User: The target is a gammaproteobacterial protein containing an extracellular endo-alpha-(1->5)-L-arabinanase C-terminal domain, and the binder is a nanobody.

Target, possibly a single domain: MKKLISLCVFAMVSNSVSAFESQDLNGIWCFYEQEGAGNTVEEKVTITLNDDGTYKWSDVFWKQDGTWSVADDKLIMSDVGSHKLVSVTADKVEMTRGSTMRMRKGACS

Starting binder: QVQLVESGGGLVQPGRSLRLSCAASGYDISGDRMAWYRQAPGKQRELVASISSSGSANYADSVKGRFTISRDNGKNTVYLQMNSLKPEDTAVYYCNVFYSGYWGQGTQVTVSS

Predicted starting complex, target first:
Amino acid sequence: MKKLISLCVFAMVSNSVSAFESQDLNGIWCFYEQEGAGNTVEEKVTITLNDDGTYKWSDVFWKQDGTWSVADDKLIMSDVGSHKLVSVTADKVEMTRGSTMRMRKGACS
Amino acid sequence: QVQLVESGGGLVQPGRSLRLSCAASGYDISGDRMAWYRQAPGKQRELVASISSSGSANYADSVKGRFTISRDNGKNTVYLQMNSLKPEDTAVYYCNVFYSGYWGQGTQVTVSS
Repeated sequence: MKKLISLCVFAMVSNSVSAFESQDLNGIWCFYEQEGAGNTVEEKVTITLNDDGTYKWSDVFWKQDGTWSVADDKLIMSDVGSHKLVSVTADKVEMTRGSTMRMRKGACS
Repeated sequence: QVQLVESGGGLVQPGRSLRLSCAASGYDISGDRMAWYRQAPGKQRELVASISSSGSANYADSVKGRFTISRDNGKNTVYLQMNSLKPEDTAVYYCNVFYSGYWGQGTQVTVSS
């Protein structure tokens, strides 16, 4: 097998060490879990991250729209704040903001 | 260490007002949406109001026109002005960095004749 995996992080001598790109986050996500202080809390928030830099936030309490981006190791959503990205795969996101917060691909059911 | 400390709760008669404060330390709230939640005995915690970093506010229908959320980023503090209080407003009120693990310990508001 060839060692073709080019990580943009390897070519960077800049201040950034992030491997996360906005296109890694594009799509519809279910924020389903928050974990901290020995507790796990179920969440049910559908977050749509569009490739035009807009988002939709939908939970049982309200809905809102705004803009989003990835800067360094952070997912930034206007009118929400920033979450530190820990891992991003095709199906899962783990991030922190005072607790560990988990999303899976697809809308919440 | 991040701390949110609520104050200003108390026992008041219906129709009266209270002003809650939430002072943050160890965390600069100026870039974040901040929220007030409340929880009455035996009920789920519910969002009452939130305010964006730029000052745009949202309210639960049950408090619209009576409650006002505001912020003073220079004091790292969020406020909830509660006018025309009703018995159904009785709850512990919590300050929260919106959709985060940062919560205050709460302040009790009791509205009773």

What is the site like?

Advisor: The target's strands supply hydrophobic residues such as Phe31, Trp57 and Trp62, while its loops supply Phe61, Asp79 and Arg97. The binder meets them through its three CDR loops and part of its framework. Numbering is sequential along each chain, rather than by antibody convention. All structures and binding outcomes here are computed, not measured.

User: Each step builds on the incumbent, the best design so far. If the starting binder carries Tyr99Phe, does binding get stronger?

Advisor: Yes, it is predicted to get much stronger. In CDR3, Tyr99 lies against the target's Phe31, Val45 and Trp57, with a backbone hydrogen bond to His83. Phenylalanine gives up Val45 but adds packing with target Ile47, Met77, Val80, His83, Met95 and Met101, plus a backbone bond to Arg97. Losing the hydroxyl probably lets the ring settle into this hydrophobic pocket. This becomes the incumbent.

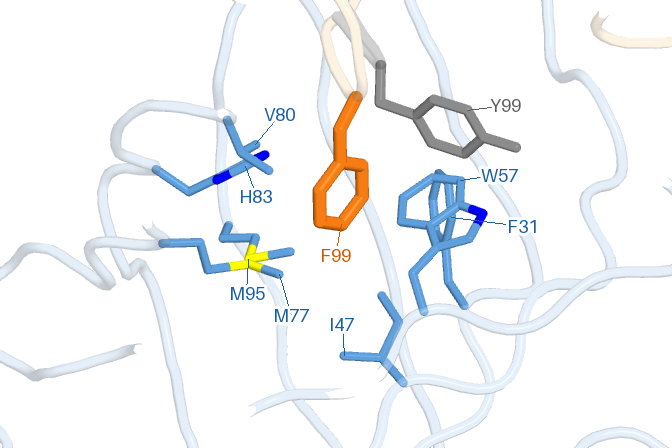
Tyr99Phe amid target residues including Phe31, Trp57 and Met95, with the old side chain gray, the new one orange and the target blue. These views use one predicted model apiece and draw its polar contacts as dashes; the discussion ignores those that don't recur across predictions.

User: True or false: with Ser50Arg/Ser52Pro, the binder no longer binds as well as the incumbent.

Advisor: True, predicted binding is far weaker. In CDR2, Arg50 keeps serine's contact with target Trp62 and adds a hydrogen bond to Gln64, while Pro52 loses a faint contact with target Asp79. The binder's Arg33 also loses its salt bridge to Asp79. Either replacement could be responsible, and neither stays.

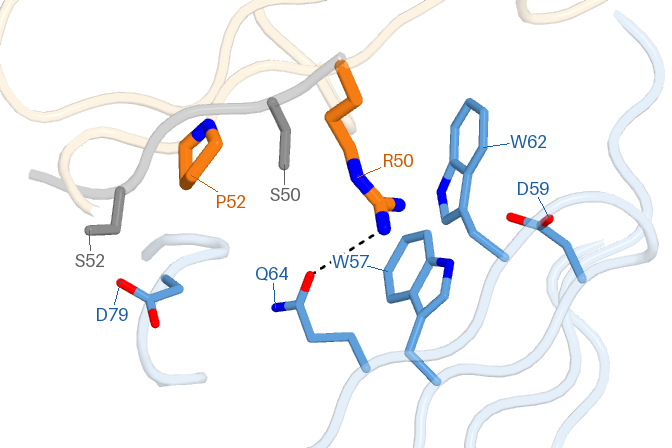
Ser50Arg/Ser52Pro with target Trp62, Gln64 and Asp79.

User: I'm worried Asp32Leu/Ala57Thr might wreck binding. Should I be?

Advisor: Yes, binding is predicted to worsen, so the pair is dropped. Asp32 in CDR1 forms a salt bridge with target Arg97, whereas uncharged leucine only grazes Arg97 and Val80. CDR2 position 57 has no lasting target contact either way, making the lost bridge the likelier cause.

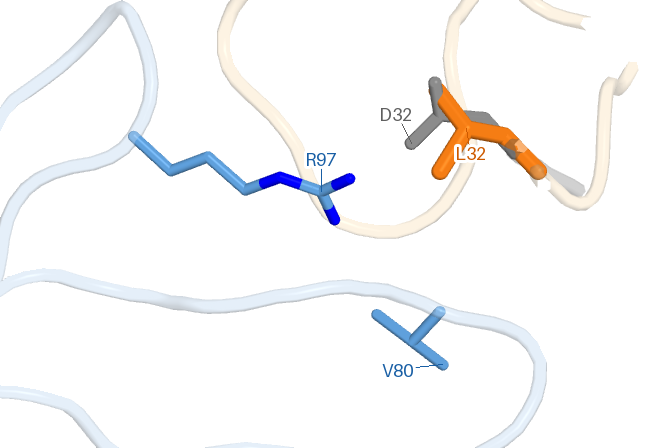
Asp32Leu with target Val80 and Arg97.

User: Rate Asp32Leu/Ser52Thr as a modification.

Advisor: Very harmful, according to the prediction. Binder position 32 again loses its bridge to target Arg97. Thr52 sits more snugly against target Asp79 than serine does, but the binder's Arg33 loses its salt bridge and hydrogen bond to that aspartate. Disrupting both charge pairs may explain the larger setback.

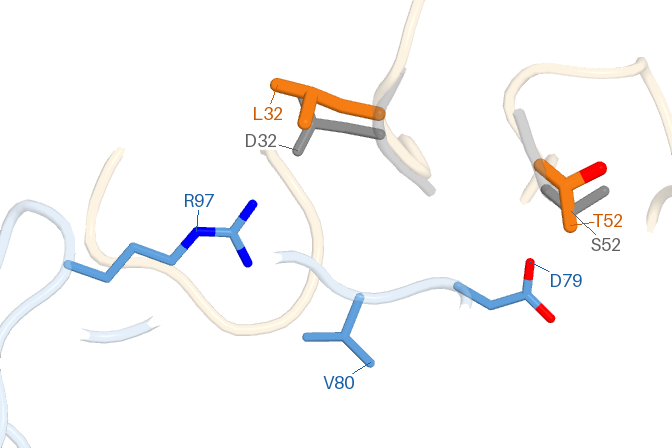
Asp32Leu/Ser52Thr with target Asp79, Val80 and Arg97.

User: If the binder carries Arg33His/Phe98Val, does it bind more strongly?

Advisor: No, it is expected to weaken sharply. His33 in CDR1 keeps a hydrogen bond to target Gln64 but, shorter and mostly neutral, lacks arginine's bridge to Asp79. Val98 in CDR3 still touches target Trp57, yet loses the ring's contacts with Gln64 and Val80 and the backbone bond to Arg97. Both losses plausibly matter, and the incumbent stands.

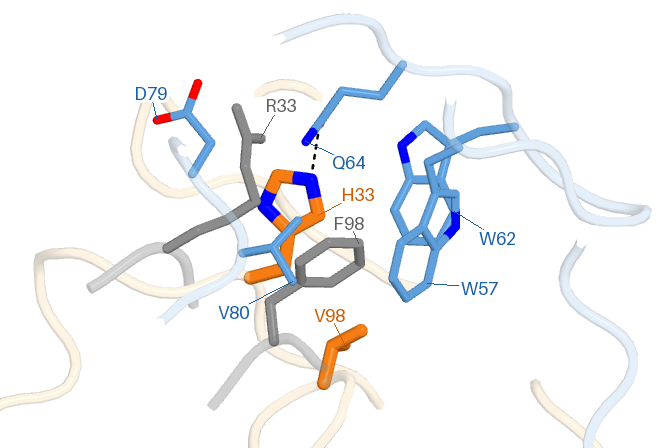
Arg33His/Phe98Val with target Trp57, Gln64, Asp79 and Val80.

User: True or false: with Tyr102Gly, binding falls short of the incumbent's.

Advisor: True, it falls far short in the prediction. Tyr102 in CDR3 rests against target Gly98. The glycine variant cannot be placed reliably, so its contacts are unknown, though removing the ring may cost packing and loosen the loop.

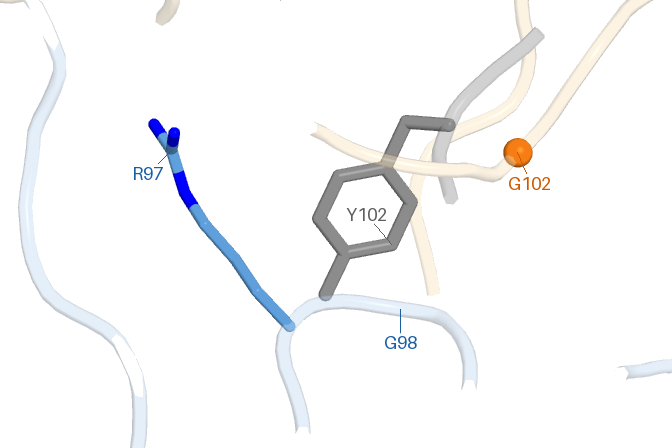
Tyr102Gly laid onto the earlier design's pose, beside target Arg97 and Gly98.

User: Should I worry that Arg33Lys/Asn58Ser might spoil binding?

Advisor: No, the pair is predicted to enhance it, and joins Phe99 in the incumbent. The binder's Lys33 preserves the salt bridge to target Asp79 and the hydrogen bond to Gln64, though not the bond to Asp79's backbone. Ser58 in CDR2 touches target Trp62, as asparagine does. These contacts don't explain the gain, and neither replacement can be credited alone.

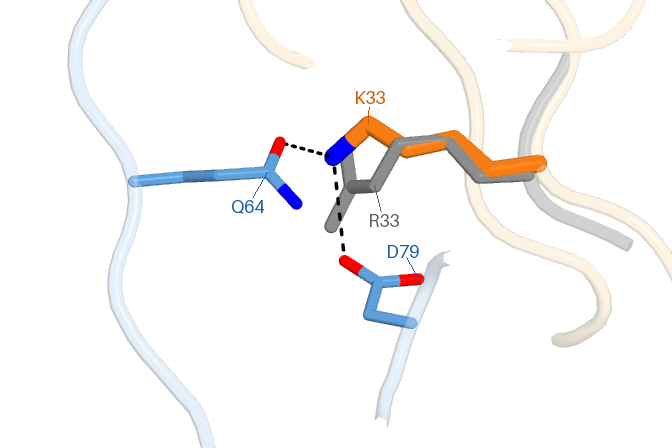
Arg33Lys with target Gln64 and Asp79.

User: How do you rate Gly101His?

Advisor: Strongly harmful to predicted binding. Gly101 in CDR3 forms a hydrogen bond with target Arg97, backbone to backbone. The histidine variant has no dependable modelled arrangement, but such a close approach may leave little room for a side chain. Glycine stays.

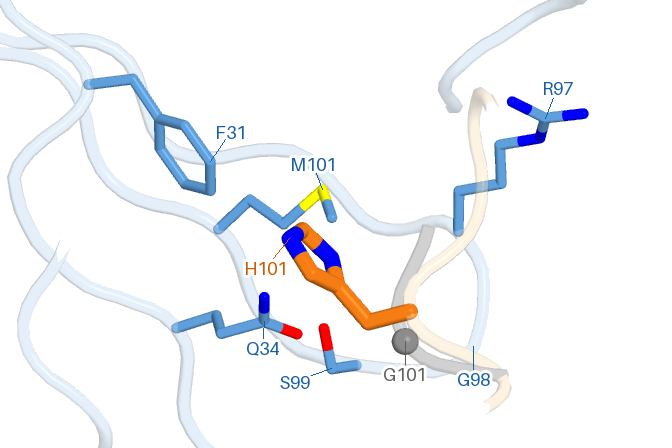
Gly101His laid onto the earlier design's pose, near target Gln34, Arg97 and Gly98.

User: Does Met34Val make binding stronger?

Advisor: No, predicted binding stays about the same. Neither side chain at this CDR1 position keeps in contact with the target, which probably explains the indifference. The incumbent retains methionine.

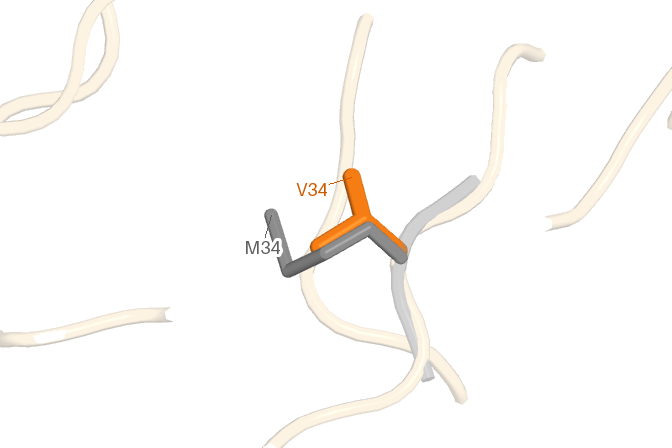
Met34Val, with no target residue near enough to draw.

User: True or false: Ser50Phe/Ser100Tyr binds less well than the incumbent.

Advisor: True, and by a wide predicted margin. The binder's Ser50 nestles against target Trp62, and its Ser100 against target Arg97. Aromatic rings may be too bulky at one or both spots, but the variant's placement is too uncertain to tell. Both serines remain.

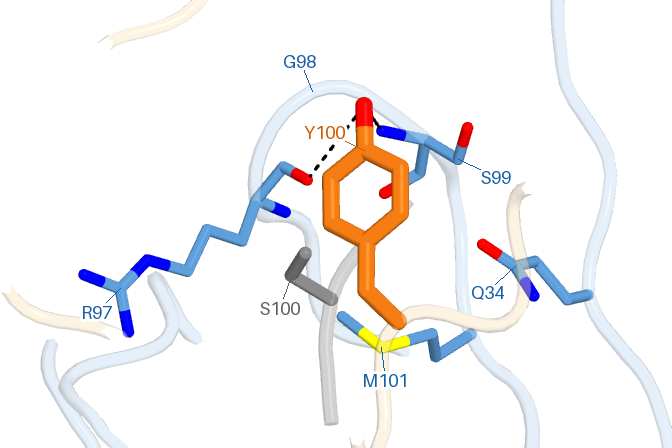
Ser100Tyr with target Gln34, Arg97 and Gly98.

User: I'm uneasy about Phe98Ile/Gly101Pro. Should I be?

Advisor: Yes, binding is predicted to worsen greatly. The incumbent's Phe98 contacts target Trp57, Trp62, Gln64 and Val80, and isoleucine lacks its broad ring. Proline at binder position 101 restricts the backbone and removes the amide hydrogen, possibly disrupting the pairing with target Arg97. With no trustworthy pose for the variant, both explanations are tentative.

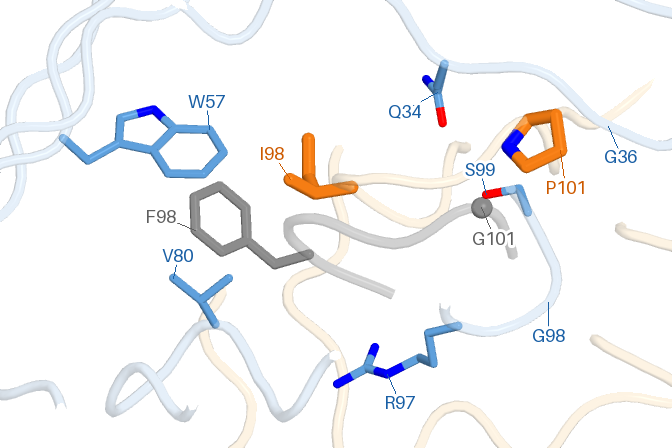
Phe98Ile/Gly101Pro with target Trp57, Val80 and Arg97.

User: Rate Tyr27Phe/Asp32Thr for its effect on binding.

Advisor: Harmful, the prediction suggests. In CDR1, Phe27 loses tyrosine's glancing contact with target Arg97, and Thr32 merely brushes that arginine where aspartate forms a salt bridge. As with leucine, the missing negative charge is the likely problem. The incumbent is unchanged.

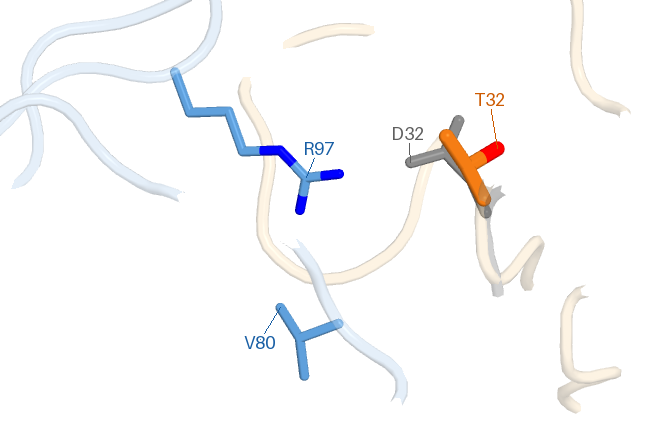
Asp32Thr with target Val80 and Arg97.

User: If the binder carries Ser54Gly, does it hold the target more tightly?

Advisor: No, binding is expected to stay much the same. This CDR2 position makes no persistent target contact as serine or glycine, so there seems little to gain or lose. Serine is kept.

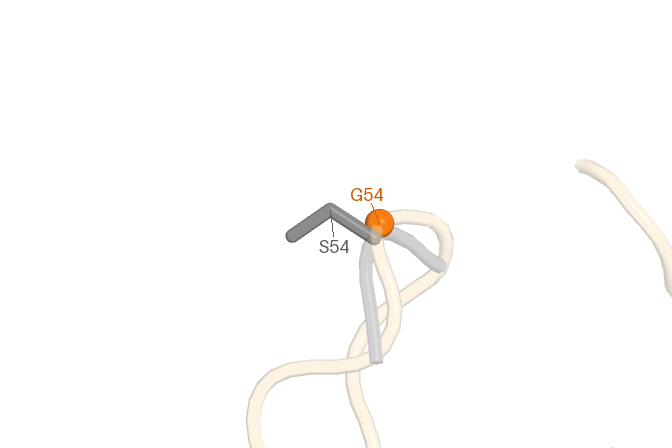
Ser54Gly, with no target residue close enough to show.

User: True or false: with Ser50Val/Phe98Trp, the binder no longer matches the incumbent.

Advisor: True, its computed binding is much poorer. The binder's Val50 still meets target Trp62, while its Trp98 keeps target Trp57 and Trp62 but loses Gln64 and Val80. In the framework, Gln44 loses contact with target Phe61, and Arg45 its salt bridge to target Glu43. Added bulk at either position may nudge the binder out of register.

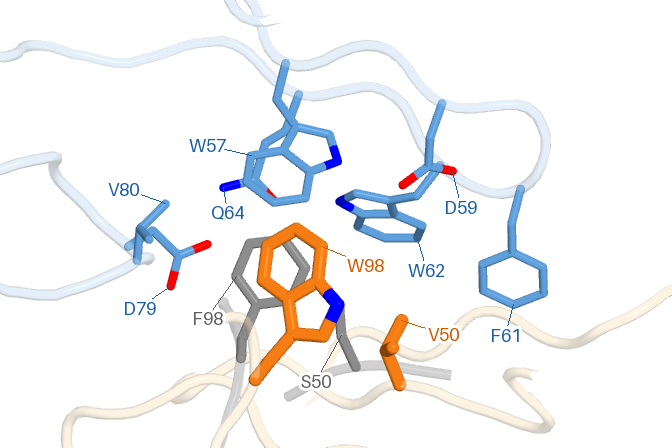
Ser50Val/Phe98Trp with target Trp57, Phe61, Trp62 and Gln64.

User: I'm worried Lys33Arg/Phe99Tyr might damage binding. Is that justified?

Advisor: Yes, a large loss is predicted. The binder's Arg33 still bridges to target Asp79. Its Tyr99, however, loses pocket contacts including target Ile47, Met77 and Met95, instead meeting Glu43 and Val45 and hydrogen bonding to Asp59. The pose shifts, and framework contacts with target Phe61 and Glu43 are lost. Given the first step, the restored hydroxyl is the likelier culprit. Lys33 and Phe99 stay in the binder.

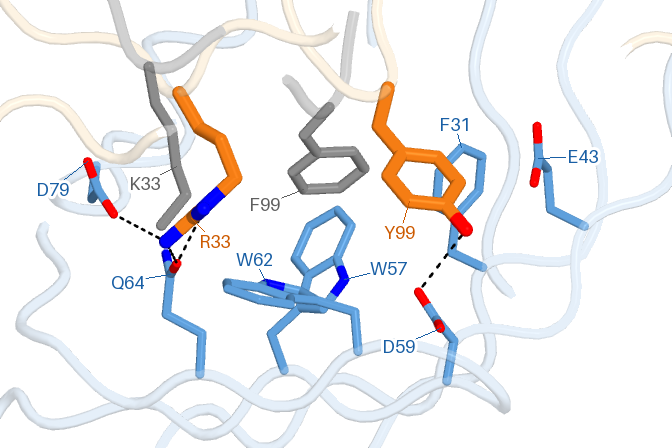
Lys33Arg/Phe99Tyr with target Phe31, Trp57, Asp59 and Asp79.

User: Rate Asp32Glu/Tyr59Val as a modification.

Advisor: Beneficial, according to the prediction, so it becomes the incumbent. The binder's Glu32 keeps the salt bridge to target Arg97 with a longer side chain. Val59 in CDR2 only skims target Trp62, as tyrosine does, while framework Ala60 gains contact with that ring. Extra reach or the new packing might help, but this step cannot separate the two replacements.

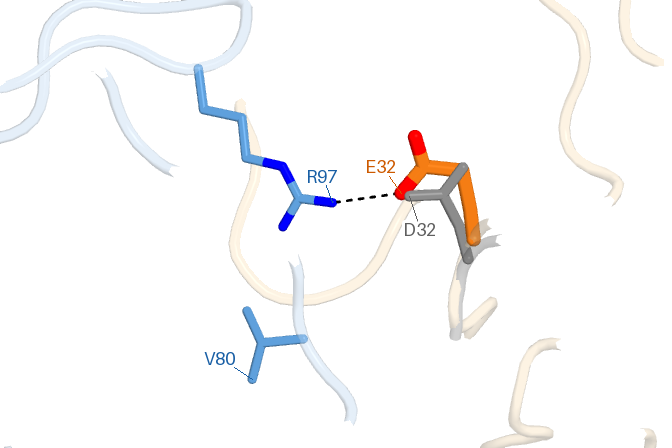
Asp32Glu with target Val80 and Arg97.

User: Which design is best overall?

Advisor: The one carrying Asp32Glu/Arg33Lys/Asn58Ser/Tyr59Val/Tyr99Phe. It is predicted to bind far better than the start, with a confidently modelled interface.

Final binder: QVQLVESGGGLVQPGRSLRLSCAASGYDISGEKMAWYRQAPGKQRELVASISSSGSASVADSVKGRFTISRDNGKNTVYLQMNSLKPEDTAVYYCNVFFSGYWGQGTQVTVSS

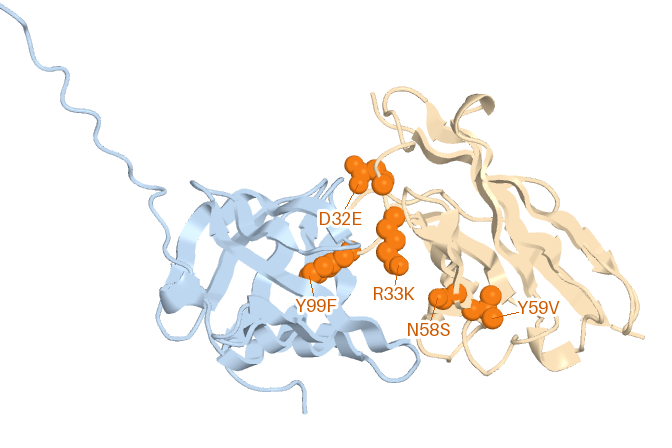
The whole final complex, with the target pale blue, the binder pale orange and side chains that differ from the start as orange spheres.

User: What does this target want from a binder?

Advisor: Most clearly, the predictions favor phenylalanine at binder position 99, filling the hydrophobic pocket around target Phe31, Trp57 and Met95. Around it in CDR3, they favor Phe98 against target Trp57 and Val80, then Ser100, Gly101 and Tyr102 along target Arg97 and Gly98.

They also favor complementary charges in CDR1: an acid at 32 for target Arg97, and a base at 33 for target Asp79. The best design uses glutamate and lysine, though neither is tested alone. Its Leu47, Ser50, Ser58 and Ala60 gather around target Trp62, while nearby framework residues engage target Phe61 and Glu43.

In the binder, the predictions argue against tyrosine at 99, histidine at 101 and glycine at 102. On the weaker evidence of paired replacements, they also discourage removing either CDR1 charge, enlarging Ser50, Ser52 or Ser100, putting proline at 101, or exchanging Phe98 for a smaller or larger side chain.